User: The target is a Roadblock/LAMTOR2 domain-containing protein from Chlorobiales.

Target sequence: MATSNPVLSEKLKEFFTNLRKEVPDIMGLALVSSDGRIIEHDWRAQDMEPDKVGAIASTLLGFGKKTIEILSTGKFLQVLLQSTDATIGVYSAGPRLVLIVSMKQSGNVGILNLQSRKKAAEISVLFQNEEV

Starting nanobody, numbered sequentially like the target: QVQLVETGGGLVQAGGSLRLSCVASGGSAIIESVGWFRQAPGKERDFVAGIDFREGVTYYQDSVKGRFTISRDNAKNTVYLQMNSLKPEDTAVYYCKAVYYPNRRSTDTTDVWGRGTLVTVSS

Structure prediction before any mutation:
């Protein structure tokens, strides 16, 4: 799996560091397999439960993709959820990988989406040949 | 179905350059991304460089940054890998791989590999 490859794990940590630099309001990051397994995370919240975050991230992406397909409104971009404290973005990082990002509610949603989609695309390209 | 053909491999002296081409064909499929990979004898197939068509993103393995450039020509359905300042350790069979949507309505992708092209860098 991707987490058992130390070179890829180190590269993923670099990706997360770089995404945080470009979107400073980020509160948490995780890369998840489509079956809900955490590949790598940098979730700084004290109460984070990785397995539950992984499961919900993959579920949200699946519903988002299906919704766009059923409604025939073009190509899927992301799922956005908002609460009083946070904006959560869920992005496809390839056919078997999901990037989930938590950002402060006051953060810039446009920058979050732009930078997270770019990072997810980089991850997707790097992991094209990786078994998950 | 998408089919990929690589060309441009060959023998080159260290410090030299080659340009690889990956030509895609196959009707109405929509290509999402193309990657270049290489496999040296006795080694695993390694990622070299990739280009994502959706976001316009390129990404390079550290060992080739600054020396290799991936680009595309939509009019010719071709992705290029320009390889400059070649080193003997770049010797490998180079493969292109495409990730694509089989039809316009699909939200799922599939992939295909090219047959590979040999690059030999002599000292």
């Amino acid at each position: 799996m991707a987490t058992s490859n130390p070179v890829l794990s180190e590269k993923l940590k670099e990706f997360f560091t770089n995404l945080r630099k470009e979107v400073p309001d980020i509160m948490g990051l995780a890369l998840v397999s489509s079956d809900g397994r955490i590949i790598e995370h940098d979730w700084r919240a004290q109460d984070m439960e990785p397995d539950k975050v992984g499961a919900i991230a993959s579920t949200l992406l699946g519903f988002g993709k299906k919704t766009i397909e059923i409604l025939s409104t073009g190509k899927f971009l992301q799922v956005l959820l908002q609460s009083t404290d946070a904006t959560i973005g869920v992005y496809s990082a390839g056919p078997r990988l999901v990037l989930i990002v938590s950002m402060k509610q006051s953060g810039n949603v446009g920058i979050l989406n732009l930078q997270s989609r770019k990072k997810a695309a980089e991850i997707s390209v790097l992991f094209q040949n990786e078994e998950v | 179905q998408v089919q990929l053909v690589e060309t441009g491999g060959g023998l080159v002296q260290a410090g030299g350059s080659l340009r690889l081409s990956c030509v895609a064909s196959g009707g109405s499929a929509i290509i999402e991304s193309v990657g270049w990979f290489r496999q040296a004898p006795g080694k695993e197939r390694d990622f070299v460089a990739g280009i994502d068509f959706r976001e316009g993103v390129t990404y390079y393995q550290d060992s080739v940054k600054g020396r290799f450039t991936i680009s595309r020509d939509n009019a010719k359905n071709t992705v290029y890998l320009q390889m400059n300042s070649l080193k003997p350790e770049d010797t490998a069979v180079y493969y292109c791989k495409a990730v694509y949507y089989p039809n316009r309505r699909s939200t799922d992708t599939t992939d295909v590999w090219g047959r590979g092209t040999l690059v030999t860098v002599s000292s």

Model: Every structure and outcome here is a computed prediction, with no binder made or tested.

User: The starting nanobody is the reference. Its Ser33 hydrogen-bonds to target Gln128, and its Ile51 grazes target Val125. Would aspartate in place of Ser33 and leucine in place of Ile51 disrupt predicted binding?

Model: Yes, severely. No reliable bound structure emerges. A charge beside Gln128 may be unwelcome, but either replacement could be responsible.

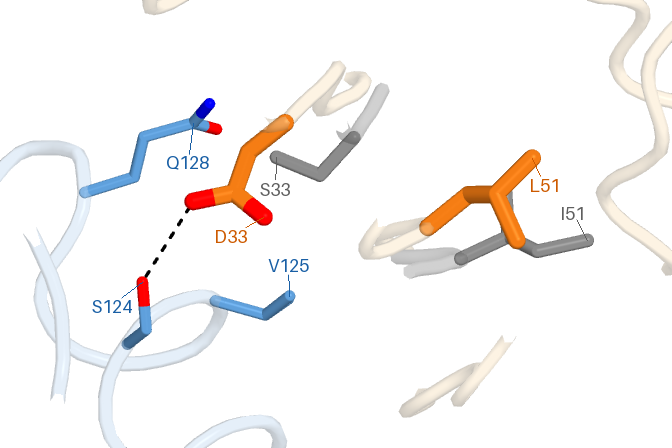
Asp33 and Leu51 near target Ser124, Val125 and Gln128, with old side chains gray, new ones orange and target residues blue. Only one of the repeated predictions is pictured each time, with dashes for its possible hydrogen bonds; a bond that most other predictions lack is treated as absent in the text.

User: In the binder's CDR3 loop, Arg104 hydrogen-bonds through its backbone to target Lys75, and Arg105 bonds to target Ser72. Does tyrosine in place of both reduce predicted affinity?

Model: Yes, sharply, and the binder's position becomes uncertain. Two rigid rings may not fit where flexible arginines do.

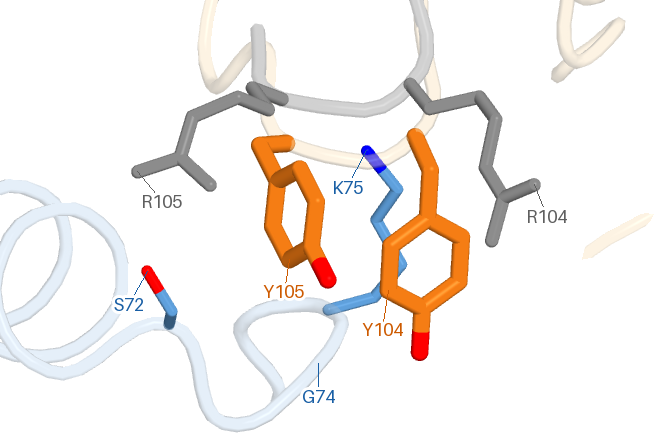
Tyr104 and Tyr105 with target Ser72, Gly74 and Lys75.

User: Binder Tyr101 brushes target Lys75, to which Ser106 makes a backbone hydrogen bond. True or false: valine in place of Tyr101 with glycine in place of Ser106 would outperform the reference.

Model: False, they are predicted to roughly tie, so the reference stays. Val101 has no lasting contact, Gly106 grazes target Glu69, and the backbone bonds from positions 104 and 106 disappear. The contacts don't explain why this costs so little.

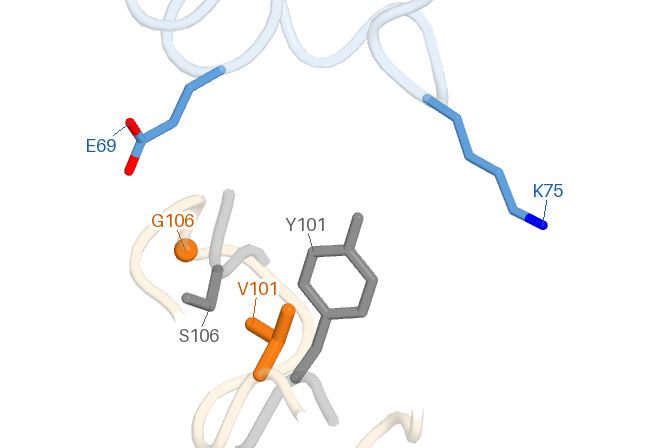
Val101 and Gly106 with target Glu69 and Lys75.

User: In CDR2, Glu55 forms a salt bridge with target Arg117. Tyr59 bonds to target Lys11 and rests against Phe15, Glu122 and Leu126. Would aspartate in place of Glu55 and isoleucine in place of Tyr59 disrupt binding?

Model: Yes, predicted binding falls steeply, with no dependable complex. The shorter aspartate may fail to reach Arg117, though isoleucine could also contribute.

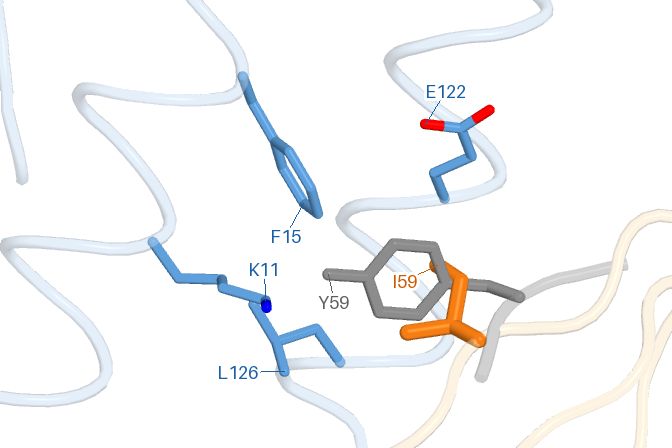
Ile59 with target Lys11, Phe15, Glu122 and Leu126.

User: Does phenylalanine in place of Tyr59 alone, removing the hydroxyl from that same site, reduce affinity?

Model: Yes, the prediction is weaker. The ring keeps target Phe15 and Glu122 but loses Lys11 and Leu126, while binder Arg45 gains contact with target Asn129. The hydroxyl may help seat a ring here.

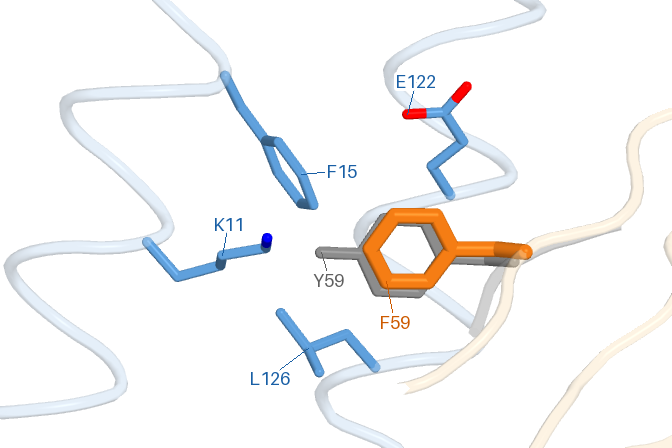
Phe59 with target Lys11, Phe15, Glu122 and Leu126.

User: Binder Val57 lies against target Lys118, Ala121 and Glu122, and Thr107 against target Glu69. True or false: histidine in place of Val57 with tryptophan in place of Thr107 would outperform the reference.

Model: False, it is predicted to fall far behind, without a settled placement. Both small residues face helices, where rings plausibly lack room.

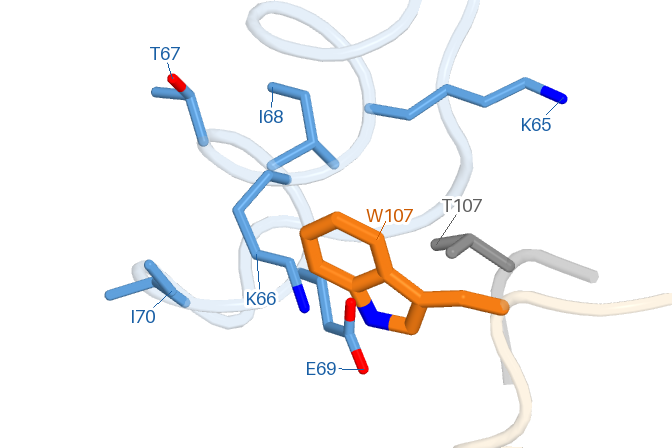
Trp107, overlaid on the earlier design's pose, with target Lys65 through Ile70.

User: Binder Tyr59 still reaches target Lys11 and Leu126, and Val99 touches target Gln128. Would serine in place of Tyr59 and isoleucine in place of Val99 disrupt binding?

Model: Yes, it is predicted to weaken, and the arrangement is uncertain. Small, polar serine may leave a hydrophobic patch uncovered, though its effect can't be separated from isoleucine's.

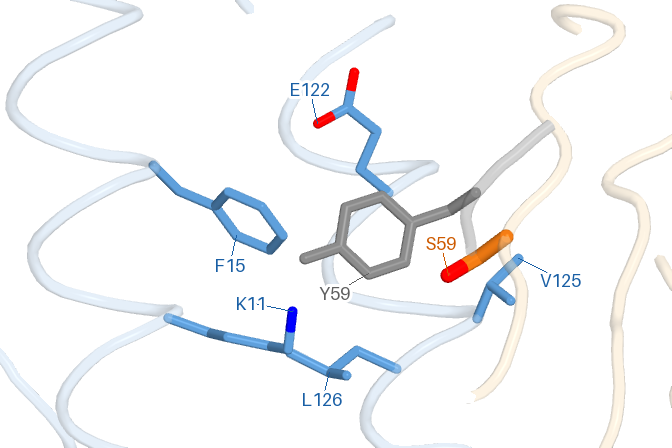
Ser59 with target Lys11, Phe15, Glu122, Val125 and Leu126.

User: In CDR1, Ile30 has no lasting target contact, and Gly35 just brushes target Gln128. Do glutamate in place of Ile30 and serine in place of Gly35 reduce affinity?

Model: No, they raise predicted affinity greatly, and this becomes the reference. Ser35 hydrogen-bonds to Gln128, as does binder Lys97's side of the site, while Ser33 and Val99 let go. Glu30 grazes target Lys75. Better bonding around Gln128 is a likely reason, but the opposite charges of Glu30 and Lys75 may also help.

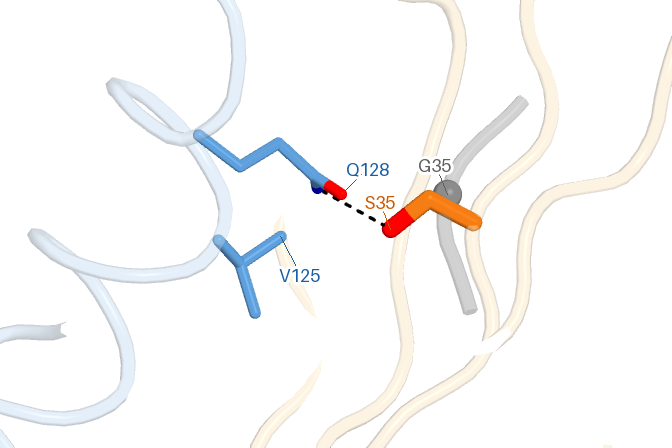
Ser35 with target Val125 and Gln128.

User: Binder Gly50 skims target Val125, and Lys97 bonds to target Gln128 and Asn129. True or false: phenylalanine in place of Gly50 with arginine in place of Lys97 would outperform the new reference.

Model: False, it is expected to do much worse, with no trustworthy structure. Arginine keeps the charge, so added bulk at either position seems the likelier cause.

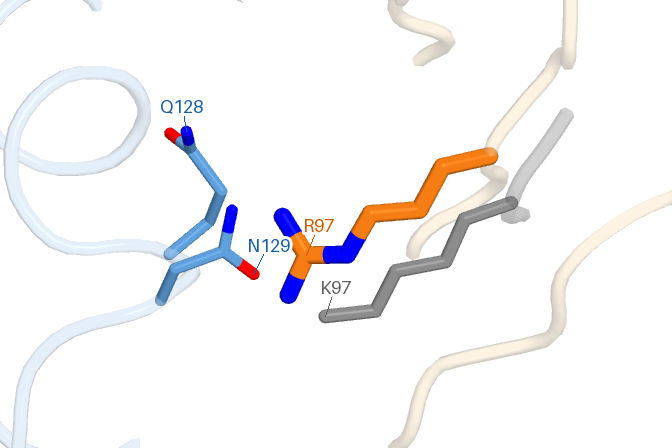
Arg97 with target Gln128 and Asn129.

User: Binder Ser35 and Lys97 both bond to target Gln128. Would phenylalanine in place of Ser35 and histidine in place of Lys97 disrupt binding?

Model: Yes, heavily in the prediction, which finds no clear docking. Phenylalanine lacks serine's hydroxyl and histidine lacks lysine's reach, so both probably suit this polar spot poorly.

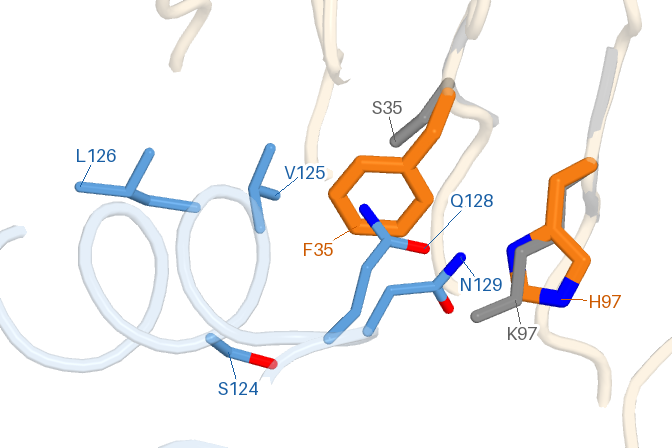
Phe35 and His97, overlaid on the earlier design's pose, with target Ser124, Val125, Leu126, Gln128 and Asn129.

User: Binder Ser35 holds target Gln128, and Ser106's backbone holds target Lys75. Do aspartate in place of Ser35 and arginine in place of Ser106 reduce affinity?

Model: Yes, predicted affinity drops a long way, and the complex is unresolved. Burying aspartate may be costly, or arginine may repel Lys75.

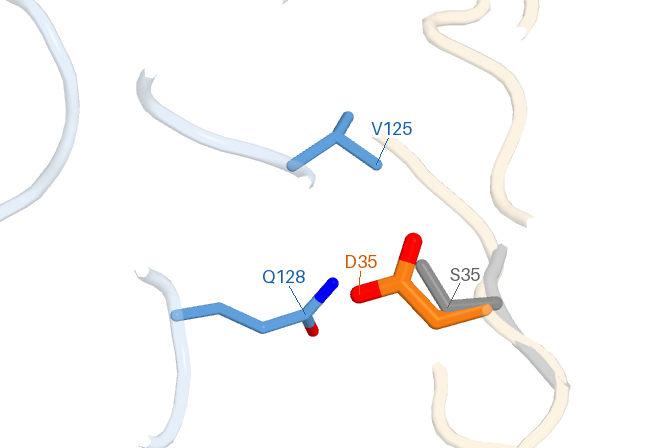
Asp35, overlaid on the earlier design's pose, with target Val125 and Gln128.

User: Binder Glu55 pairs with target Arg117 and touches Lys118 and Ala121, while Asn103 grazes target Lys75. True or false: leucine in place of Glu55 with aspartate in place of Asn103 would outperform the reference.

Model: False, it is predicted to trail badly, with no firm placement. Leucine cannot form the salt bridge, a plausible cause, although Asp103 may share the blame.

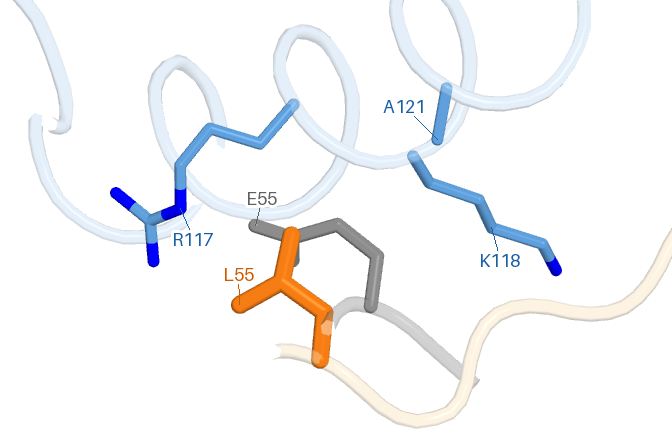
Leu55 with target Arg117, Lys118 and Ala121.

User: Binder Tyr101 now leans on target Lys75, and Asp108 forms a salt bridge with target Lys65. Would phenylalanine in place of Tyr101 and arginine in place of Asp108 disrupt binding?

Model: Yes, the predicted loss is large. Neither new residue keeps a stable contact, and binder Phe47, Lys97 and Arg104 lose some of theirs. Reversing the charge opposite Lys65 probably hurts, and the missing hydroxyl may too.

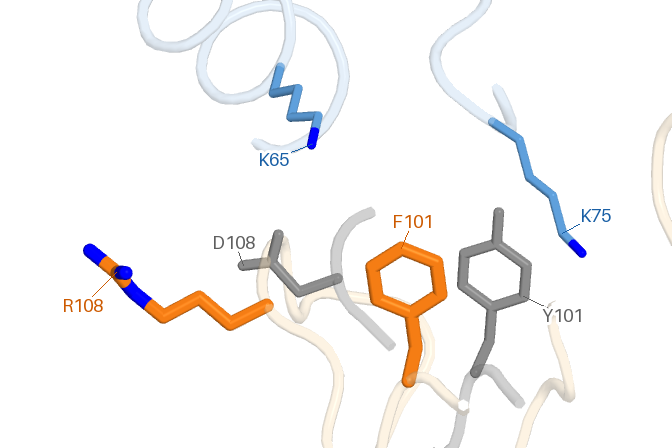
Phe101 and Arg108 with target Lys65 and Lys75.

User: Binder Thr107 touches target Ile68 and Glu69, beside Asp108's bridge to target Lys65. Do valine in place of Thr107 and glutamate in place of Asp108 reduce affinity?

Model: No, predicted affinity rises, and both join the reference. Val107 rests on Lys65 and Glu69, Glu108 keeps the bridge, and binder Arg105 regains its bond to target Ser72. Valine's nonpolar surface or glutamate's longer reach may fit this helix better.

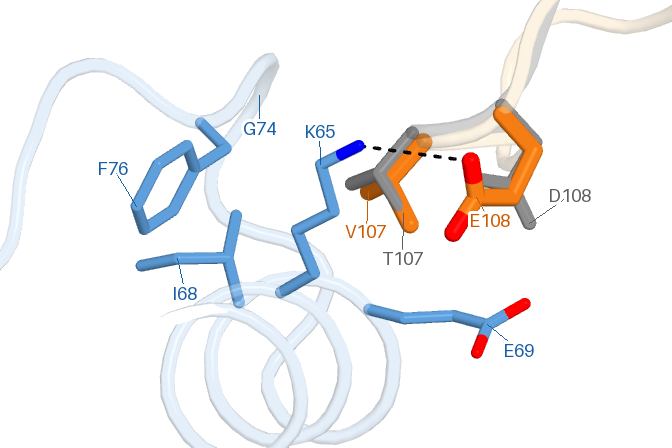
Val107 and Glu108 with target Lys65, Ile68, Glu69, Gly74 and Phe76.

User: Binder Lys97 still bonds to target Gln128 and Asn129. True or false: glutamine in place of Lys97 would outperform the reference.

Model: False, it is predicted to be far weaker, with no credible complex. This step isolates position 97. Since the arginine and histidine variants also fare poorly, lysine's slender length and charged tip may both matter.

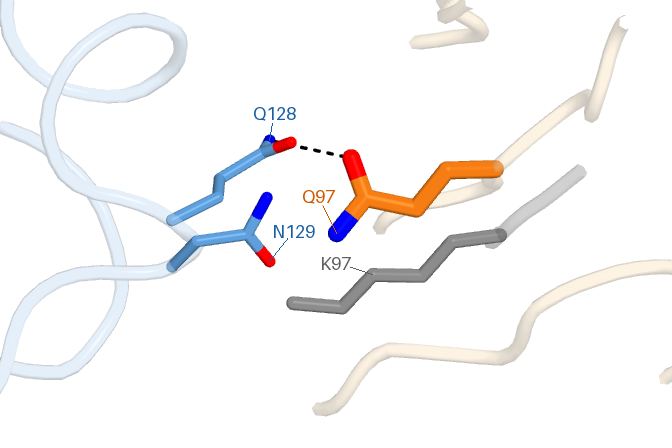
Gln97 with target Gln128 and Asn129.

User: Binder Tyr59 now touches target Phe15 and Leu126, without its bond to Lys11. Would valine in place of Tyr59 disrupt binding?

Model: No, it enhances predicted binding and is carried forward. Val59 nestles against target Glu122, Val125 and Leu126. Binder Asn103 gains a backbone bond to target Lys75, while Arg105 releases Ser72. A compact hydrophobic group seems to suit this helix once the Lys11 bond is gone. The similar isoleucine comes with Asp55 in an earlier background, so its result need not conflict.

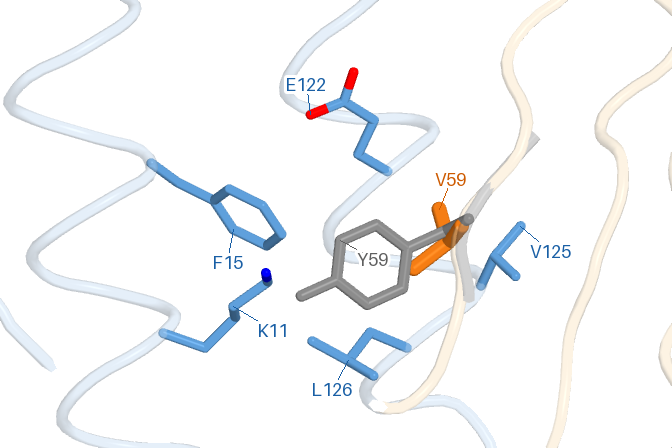
Val59 with target Lys11, Phe15, Glu122, Val125 and Leu126.

User: Binder Tyr101 still rests on target Lys75. Does methionine in place of Tyr101 reduce affinity?

Model: Yes, predicted affinity falls, so tyrosine stays. Met101 makes no lasting contact. Binder Glu30 gains a salt bridge to Lys75, but Arg54, Asn103 and Arg104 lose their hold on it. Tyrosine may help position this lysine, a role perhaps smaller in the starting design, where it only brushes it and the valine variant ties.

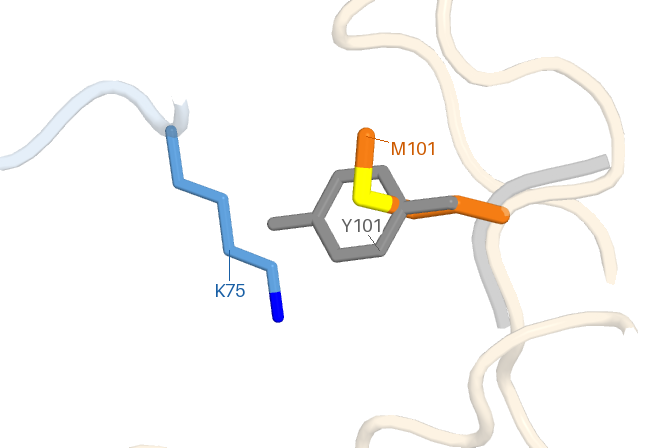
Met101 with target Lys75.

User: Which design is best overall?

Model: The one carrying Glu30, Ser35, Val59, Val107 and Glu108. It is predicted to bind far better than the start, with a confidently modelled interface.

Final sequence: QVQLVETGGGLVQAGGSLRLSCVASGGSAEIESVSWFRQAPGKERDFVAGIDFREGVTVYQDSVKGRFTISRDNAKNTVYLQMNSLKPEDTAVYYCKAVYYPNRRSVETTDVWGRGTLVTVSS

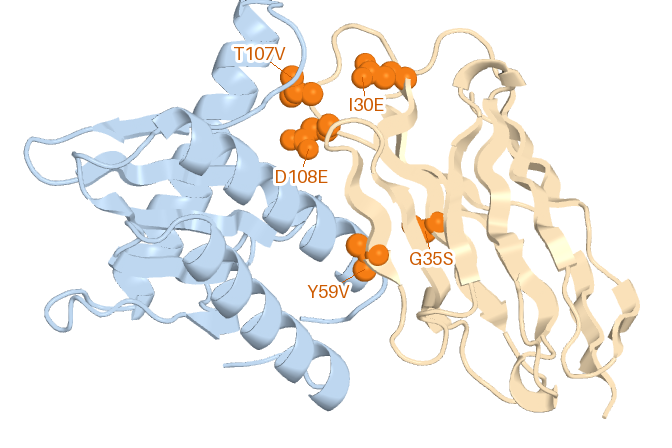
The final complex, with the target pale blue, the binder pale orange and side chains that differ from the start as orange spheres.

User: What does this target want from a binder?

Model: At target Gln128 and Asn129, the predictions favor hydrogen bonds from a small serine at binder position 35 and lysine at 97, flanked by framework Phe37 and Trp113. Along the target helix bearing Ala121, Val125 and Leu126, they favor hydrophobic cover from binder Phe47 and compact valines at 57 and 59.

Acidic binder residues meet the target's positive charges: Glu55 with Arg117, Asp62 with Lys11, and Glu108 with Lys65, next to a small nonpolar Val107. Target Lys75 is held by binder Tyr101 and the backbone of residues 103, 104 and 106.

The predictions argue against replacing binder Lys97 or Tyr101. They also disfavor rings at the small positions 35, 50, 57 and 107, shortening or neutralizing Glu55, and positive charge at 106 or 108, though these warnings come from paired replacements and are less certain for any one position.